Mutating a nanobody against a Parcubacteria acylphosphatase

The target, an acylphosphatase from the Parcubacteria group: MRKKCHFYGQVQGIGFRYVANTVAEEYGLYGWVKNNKDGSVTLVIEGLNDSVQFMIDYLKKFFHENIDKVEEKDEPEERLCSFEIKYETK

The starting nanobody: QVQLVESGGGLVQAGDSLRLSCAASGRTLSGSLIGWFRQALGKEREFVAVINFDDGSTYYTDSVKGRFTISRDNAKNTVYLQMNSLKPEDTAVYYCARLPAKLAQYMLRPPNYLYWGQGTQVTVSS

Predicted structure:
């Protein structure tokens, strides 16, 4: 399973990318996370179906007070081999 | 994945002691914080104590300091909560939970924990 998620709200500067990277490592999930210039965060996660769903639900719970909306989209797998934090430029 | 099973709960009198166990299966608890939380009827789940499974360091909420001791047995992949001088206000369902040690700064909030046991009831009558 591969999902692309957009988290909207006060989601930057709160440890989102660090927590996402740690949990991805914990579950053996691949993908990336980045801050967007509009203040949102994009997460792409790929791996076992149950683990991908767990990570998304976990992040929603962990940062519940900061998230206004989450948009989720299924994507074809790319057979990623790492999880990384991406830096967005203007 | 890891499964956590609590045991050792029961009904006791004020002043008594109990020892809770949190046994893990499916993976080692290396690299983990294991926390105990409790939930009294009609209340939210609250932090009680935590141990770093690797180095044995501990942290306790103020209301249990000096009465409760958290410990671990690496060989049995198990964490214990020794509860002495029990009071009626300690009555709750007790849960153990796991957090990666890298997330230690988030150890106090229940939603931050990745895995939870099903809980064991502790009832302390006056």
């Amino acid at each position: 399973m591969r999902k692309k998620c957009h988290f909207y709200g006060q989601v930057q500067g709160i440890g989102f990318r660090y927590v996402a990277n740690t949990v991805a490592e914990e579950y053996g999930l691949y993908g990336w996370v980045k801050n967007n210039k509009d203040g949102s965060v994009t997460l792409v996660i790929e791996g076992l179906n149950d683990s991908v769903q767990f990570m998304i639900d976990y992040l929603k719970k962990f940062f519940h007070e900061n998230i206004d909306k989450v948009e989720e989209k299924d994507e074809p797998e790319e057979r990623l081999c790492s999880f990384e934090i991406k830096y967005e430029t203007k | 994945q890891v499964q956590l099973v609590e045991s050792g709960g029961g009904l006791v009198q004020a002043g008594d002691s109990l020892r809770l166990s949190c046994a893990a299966s499916g993976r080692t608890l290396s690299g983990s914080l294991i926390g105990w939380f409790r939930q009294a009827l009609g209340k939210e789940r609250e932090f009680v104590a935590v141990i770093n499974f690797d180095d044995g360091s501990t942290y306790y909420t103020d209301s249990v300091k000096g009465r409760f001791t958290i410990s671990r047995d690496n060989a049995k992949n198990t964490v214990y909560l020794q509860m002495n001088s029990l009071k009626p206000e300690d009555t709750a369902v007790y849960y153990c939970a796991r957090l990666p040690a890298k997330l230690a700064q988030y150890m106090l909030r229940p939603p931050n924990y990745l895995y939870w046991g099903q809980g064991t009831q502790v009832t302390v009558s006056s």

The site is a largely helical surface, where the target's Tyr18, Val19, Phe54, Tyr58 and Phe62 offer greasy contacts beside acidic Glu25 and Glu26. The nanobody engages it mainly through CDR3. Numbering is sequential along each chain, and each candidate is compared with the template, the best design so far. Structures and binding effects alike are computed, not measured, and may be mistaken.

1. Pro110Ala leaves the ranking essentially unchanged. Neither side chain at this CDR3 position keeps contact with the target, and the loop apparently manages without proline's rigidity. The starting design remains the template.

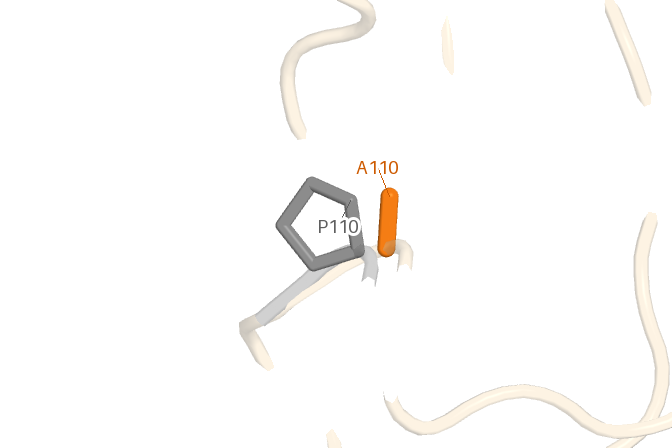
Pro110Ala, with no target residue near enough to draw; close-ups show old side chains in gray, new ones in orange and target residues in blue. The close-ups each come from a single predicted structure, whose polar contacts are dashed; the description keeps to bonds found in a majority of the models.

2. With Tyr106Ala, predicted affinity falls sharply. This CDR3 ring rests on the target's Val19 and Phe62, a hydrophobic surface that a methyl group probably cannot cover. The candidate has no reliable pose and is dropped.

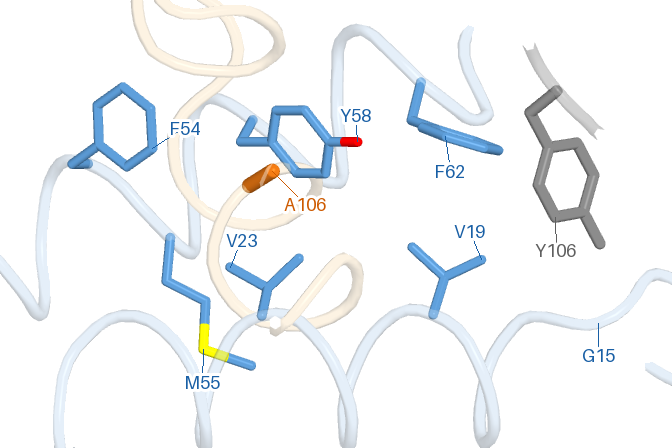
Tyr106Ala laid onto the template's pose, near target Val19, Tyr58 and Phe62.

3. Arg27Met/Leu114Met ranks level with the template, which stays. In CDR1, the binder gives up a salt bridge to the target's Glu26. In CDR3, leucine lay against target Phe54 and Tyr58, whereas methionine reaches Val23, Glu26 and Tyr58. The binder's Pro100 also slips off Glu26. Gains and losses may cancel, or all be small.

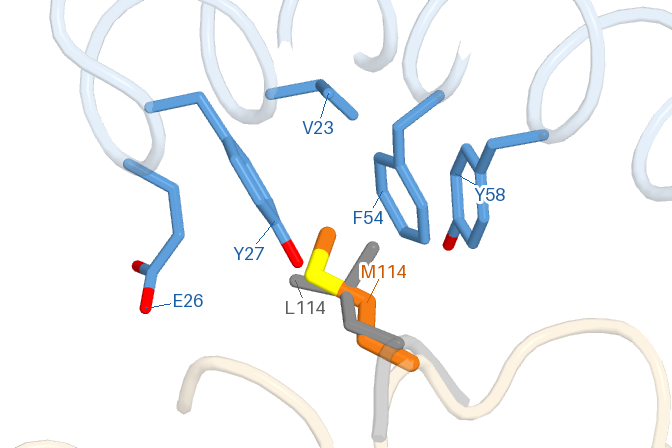
Leu114Met among target Val23, Glu26, Phe54 and Tyr58.

4. Tyr113Ile/Tyr115Ile is predicted to bind much more weakly and is discarded. In CDR3, Tyr113 only grazed the target's Tyr58, while Tyr115 leaned on and hydrogen-bonded to the target's Tyr27. With no dependable pose for the pair, neither isoleucine can be singled out.

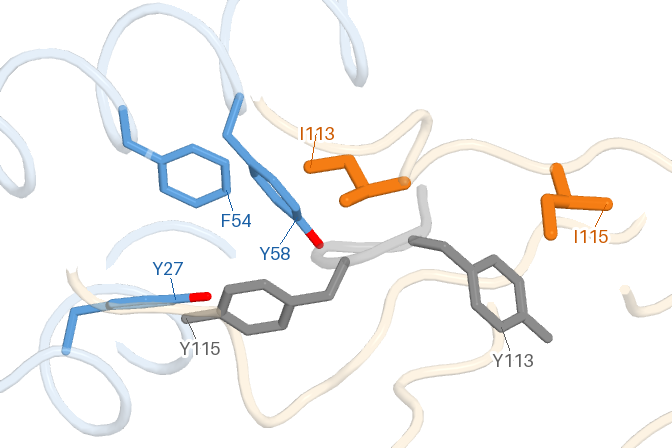
Tyr113Ile/Tyr115Ile with target Tyr27, Phe54 and Tyr58.

5. Asn112Phe ranks lower. The binder's asparagine sits against the target's Phe62 and hydrogen-bonds through its backbone to Tyr58. A ring might seem to suit those aromatic neighbors, but the pose becomes uncertain, perhaps because this stretch of loop needs a compact polar residue. Asparagine stays.

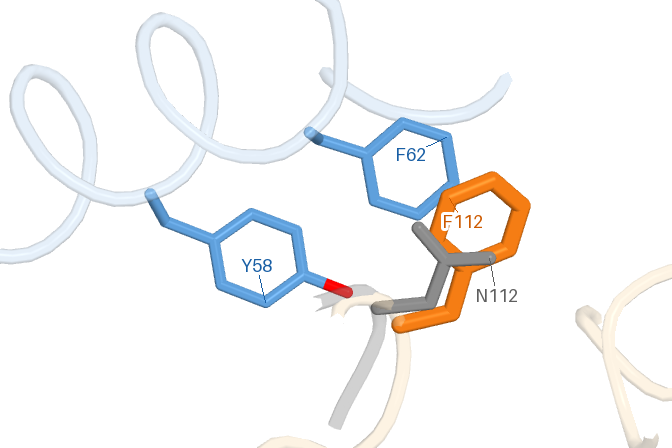
Asn112Phe beside target Tyr58 and Phe62.

6. Predicted affinity falls steeply for Tyr106Met/Asn112Val, which is set aside. Both original residues touch the target's Phe62, and the candidate cannot be placed with confidence. Methionine lacks a flat ring and valine a polar amide, so hydrophobicity alone seems insufficient, though either mutation could be responsible.

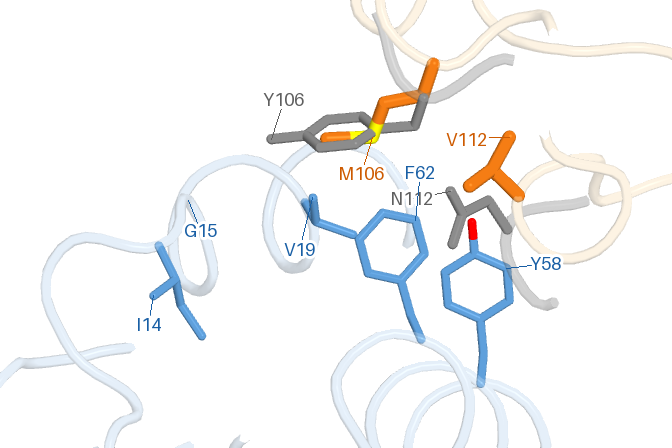
Tyr106Met/Asn112Val near target Val19, Tyr58 and Phe62.

7. Arg98Tyr/Lys102Asn makes no real difference to the ranking, and the template holds. These CDR3 residues surrender their salt bridges to target Glu26 and Glu25, respectively. However, Asn102 keeps the backbone hydrogen bond to Tyr18, nestles against that residue and hydrogen-bonds to Thr22. The binder's Tyr115 gains a hydrogen bond to Glu26, while its Pro100 and Leu114 each lose a contact. Neutral polar interactions may be compensating for the charges.

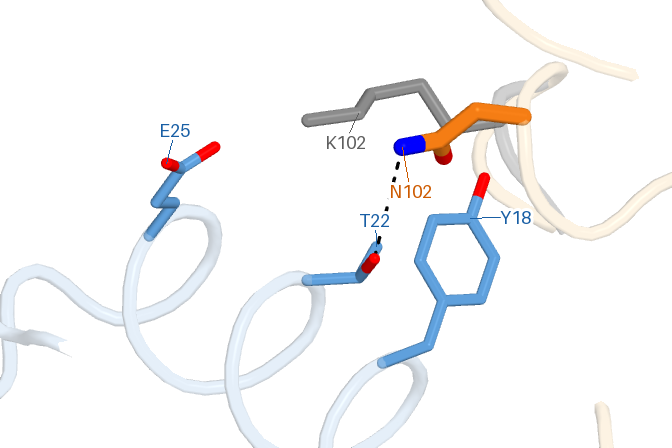
Lys102Asn with target Tyr18, Thr22 and Glu25.

8. Gly31Asn/Leu114Met ranks higher and becomes the template. Position 31, in CDR1, has no lasting target contact before or after. Met114 keeps leucine's contacts with target Phe54 and Tyr58 and adds Val23 and Glu26. Its longer, flexible chain plausibly fits this patch better, but it brought no gain alongside Arg27Met, and an indirect contribution from Asn31 remains possible.

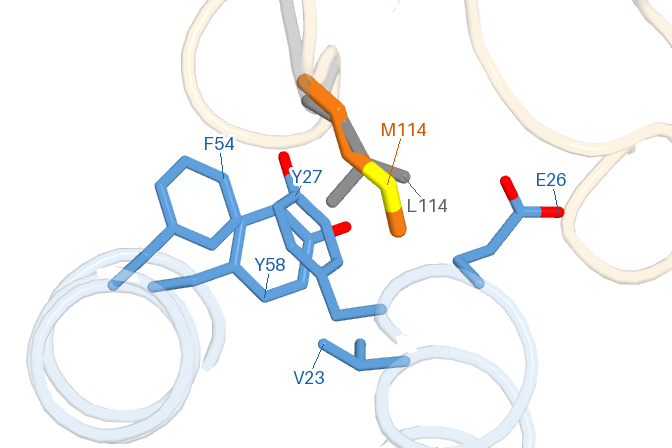
Leu114Met with target Val23, Glu26, Tyr27, Phe54 and Tyr58.

9. Predicted affinity holds steady with Arg27Gly/Tyr106Phe, so the template is kept. Phenylalanine covers the target's Val19 and Phe62 as tyrosine did, suggesting that the ring matters more than the hydroxyl. The binder's Arg27 salt bridge and Met114 contact with target Glu26 both disappear, at no evident net cost.

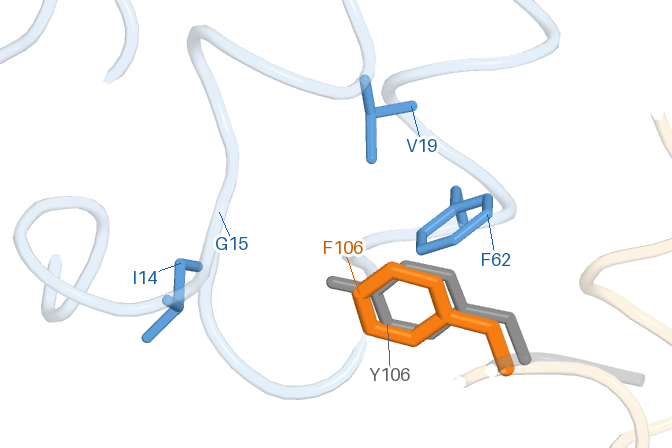
Tyr106Phe beside target Val19 and Phe62.

10. Tyr106Leu/Met114Tyr ranks far lower, yields no trustworthy pose and is dropped. Leucine removes the ring over target Val19 and Phe62, while tyrosine puts a rigid one where methionine lay among Val23, Glu26, Phe54 and Tyr58. Lost coverage, crowding or both could explain it.

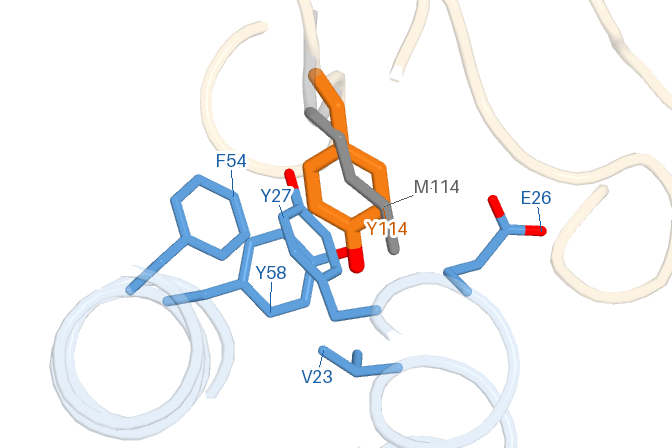
Met114Tyr laid onto the template's pose, among target Val23, Glu26, Phe54 and Tyr58.

11. Arg98Lys/Lys102Leu is predicted to bind more weakly and is not kept. Lys98 preserves the salt bridge to the target's Glu26, which gains a hydrogen bond from binder Tyr115 but loses Pro100. Leu102 retains only the backbone bond to Tyr18, giving up Thr22 and Glu25. Unlike asparagine, leucine offers these polar residues nothing in return, making it the likelier cause.

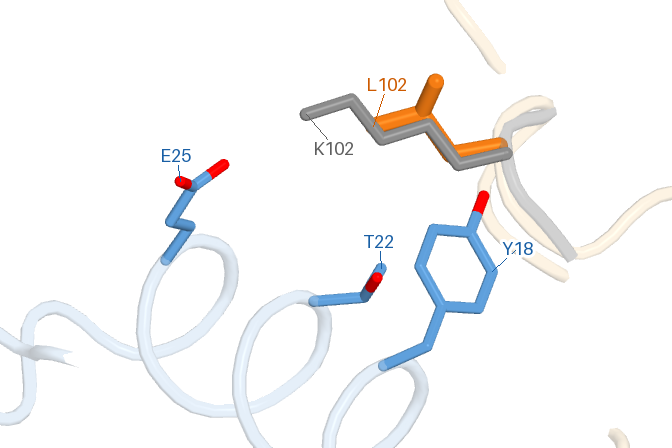
Lys102Leu near target Tyr18, Thr22 and Glu25.

12. For Pro100Val/Asn112Lys, predicted affinity falls a long way, and the template stands. Pro100 rested on the target's Thr22 and Glu26 and may brace CDR3. Lysine replaces the compact asparagine at Tyr58 and Phe62 with a long, charged chain, near the target's own Lys61. No convincing pose emerges to separate these effects.

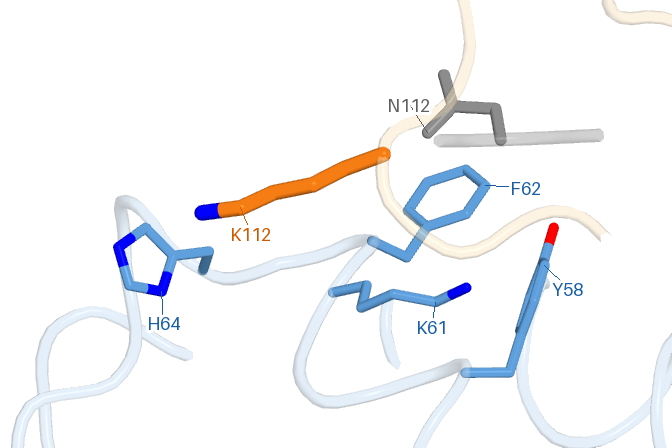
Asn112Lys laid onto the template's pose, near target Tyr58, Lys61, Phe62 and His64.

13. Arg98Asn is predicted to bind more tightly and takes over as the template. The shorter side chain loses the salt bridge and makes no steady target contact, and binder Met114 also leaves the target's Glu26. Meanwhile, the backbone of binder Tyr113 gains a hydrogen bond to target Lys61. The loop may settle differently, but the contacts do not fully explain the gain.

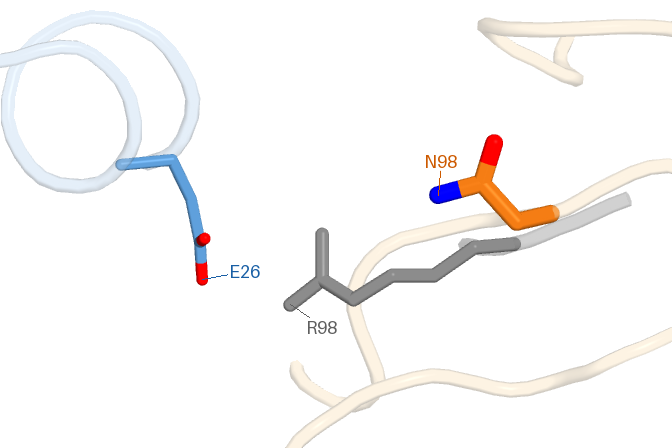
Arg98Asn and target Glu26.

14. Asn98Arg/Tyr115Thr ranks higher still and is the new template. Arg98 and Met114 regain their contacts with the target's Glu26, and the bond to Lys61 goes. Tyr115 had been lying against target Tyr27 and Phe54, whereas threonine makes no lasting contact. With arginine restored, this design differs from candidate 8 only by Tyr115Thr, so threonine accounts for its advantage over that design. The contacts do not show why.

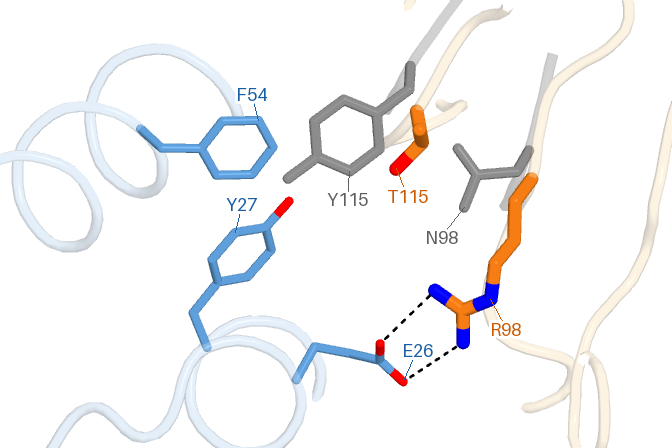
Asn98Arg/Tyr115Thr with target Glu26, Tyr27 and Phe54.

15. Lys102Phe/Tyr113Trp is predicted to bind far more weakly and is discarded. Like leucine, Phe102 keeps the backbone bond to target Tyr18 but loses Thr22 and Glu25, again suggesting that this position needs polarity. Trp113 merely brushes Tyr58, as tyrosine did, and the binder's Arg27 loses its salt bridge to Glu26. The tryptophan may share the blame.

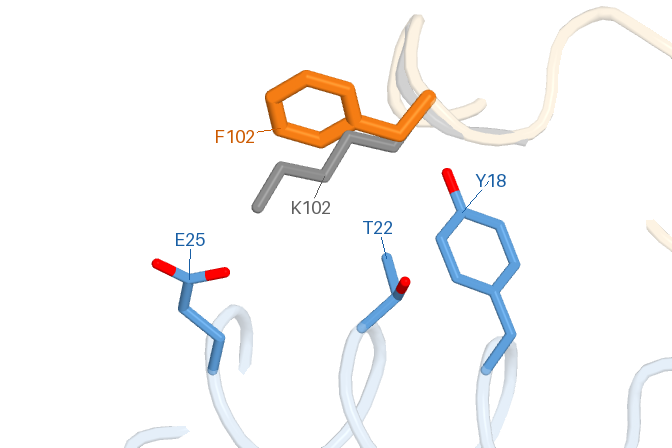
Lys102Phe beside target Tyr18, Thr22 and Glu25.

16. Leu103Ile/Arg109Tyr ranks much lower, leaving the template in place. In CDR3, isoleucine still touches target Tyr18 and Thr22 but misses Val19, perhaps because it branches nearer the backbone. Tyr109 trades arginine's hydrogen bond to the Phe62 backbone for contact with the target's His64, and binder Met114 loses Phe54. Either mutation could be loosening the fit.

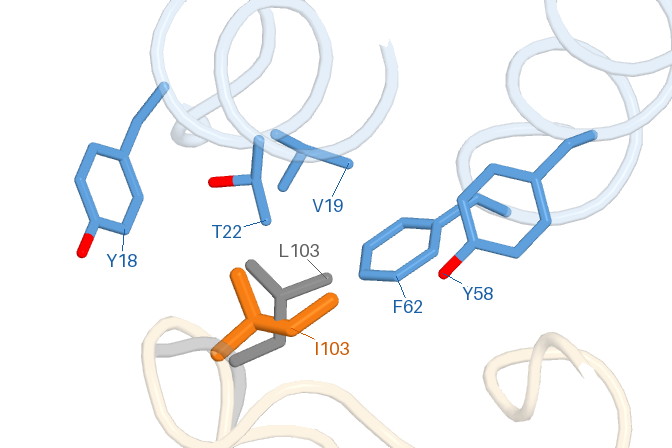
Leu103Ile with target Tyr18, Val19 and Thr22.

Candidate 14 is the best overall. It carries Gly31Asn/Leu114Met/Tyr115Thr and ranks far higher than the starting design, with a confidently modelled interface in which framework Gln1 touches the target's Tyr27.

The final sequence: QVQLVESGGGLVQAGDSLRLSCAASGRTLSNSLIGWFRQALGKEREFVAVINFDDGSTYYTDSVKGRFTISRDNAKNTVYLQMNSLKPEDTAVYYCARLPAKLAQYMLRPPNYMTWGQGTQVTVSS

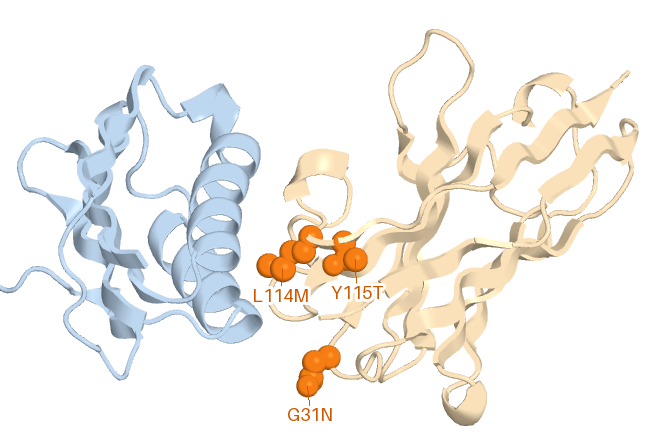
The final complex, with the target in pale blue, the binder in pale orange and side chains that differ from the start as orange spheres.

For this target, the predictions favor a CDR3 that covers the hydrophobic surface with well-matched shapes. That means an aromatic ring at binder position 106 over target Val19 and Phe62, and a flexible methionine at 114 across Val23, Phe54 and Tyr58. Binder Asn112 is worth preserving, as are Pro100, Leu103 and Arg109, although those three were only changed in pairs.

Position 102 appears to need a polar side chain, lysine or asparagine, facing the target's Thr22 and Glu25. At 115, threonine is preferred to tyrosine. The salt bridges from binder Arg27 and Arg98 to target Glu26 each seem dispensable, and position 110 tolerates alanine.

The predictions argue against removing the ring at 106, putting a greasy residue at 102, or placing bulky or hydrophobic residues at 112. A ring at 114 and substitutions at 113 also warrant caution, though neither was tested alone.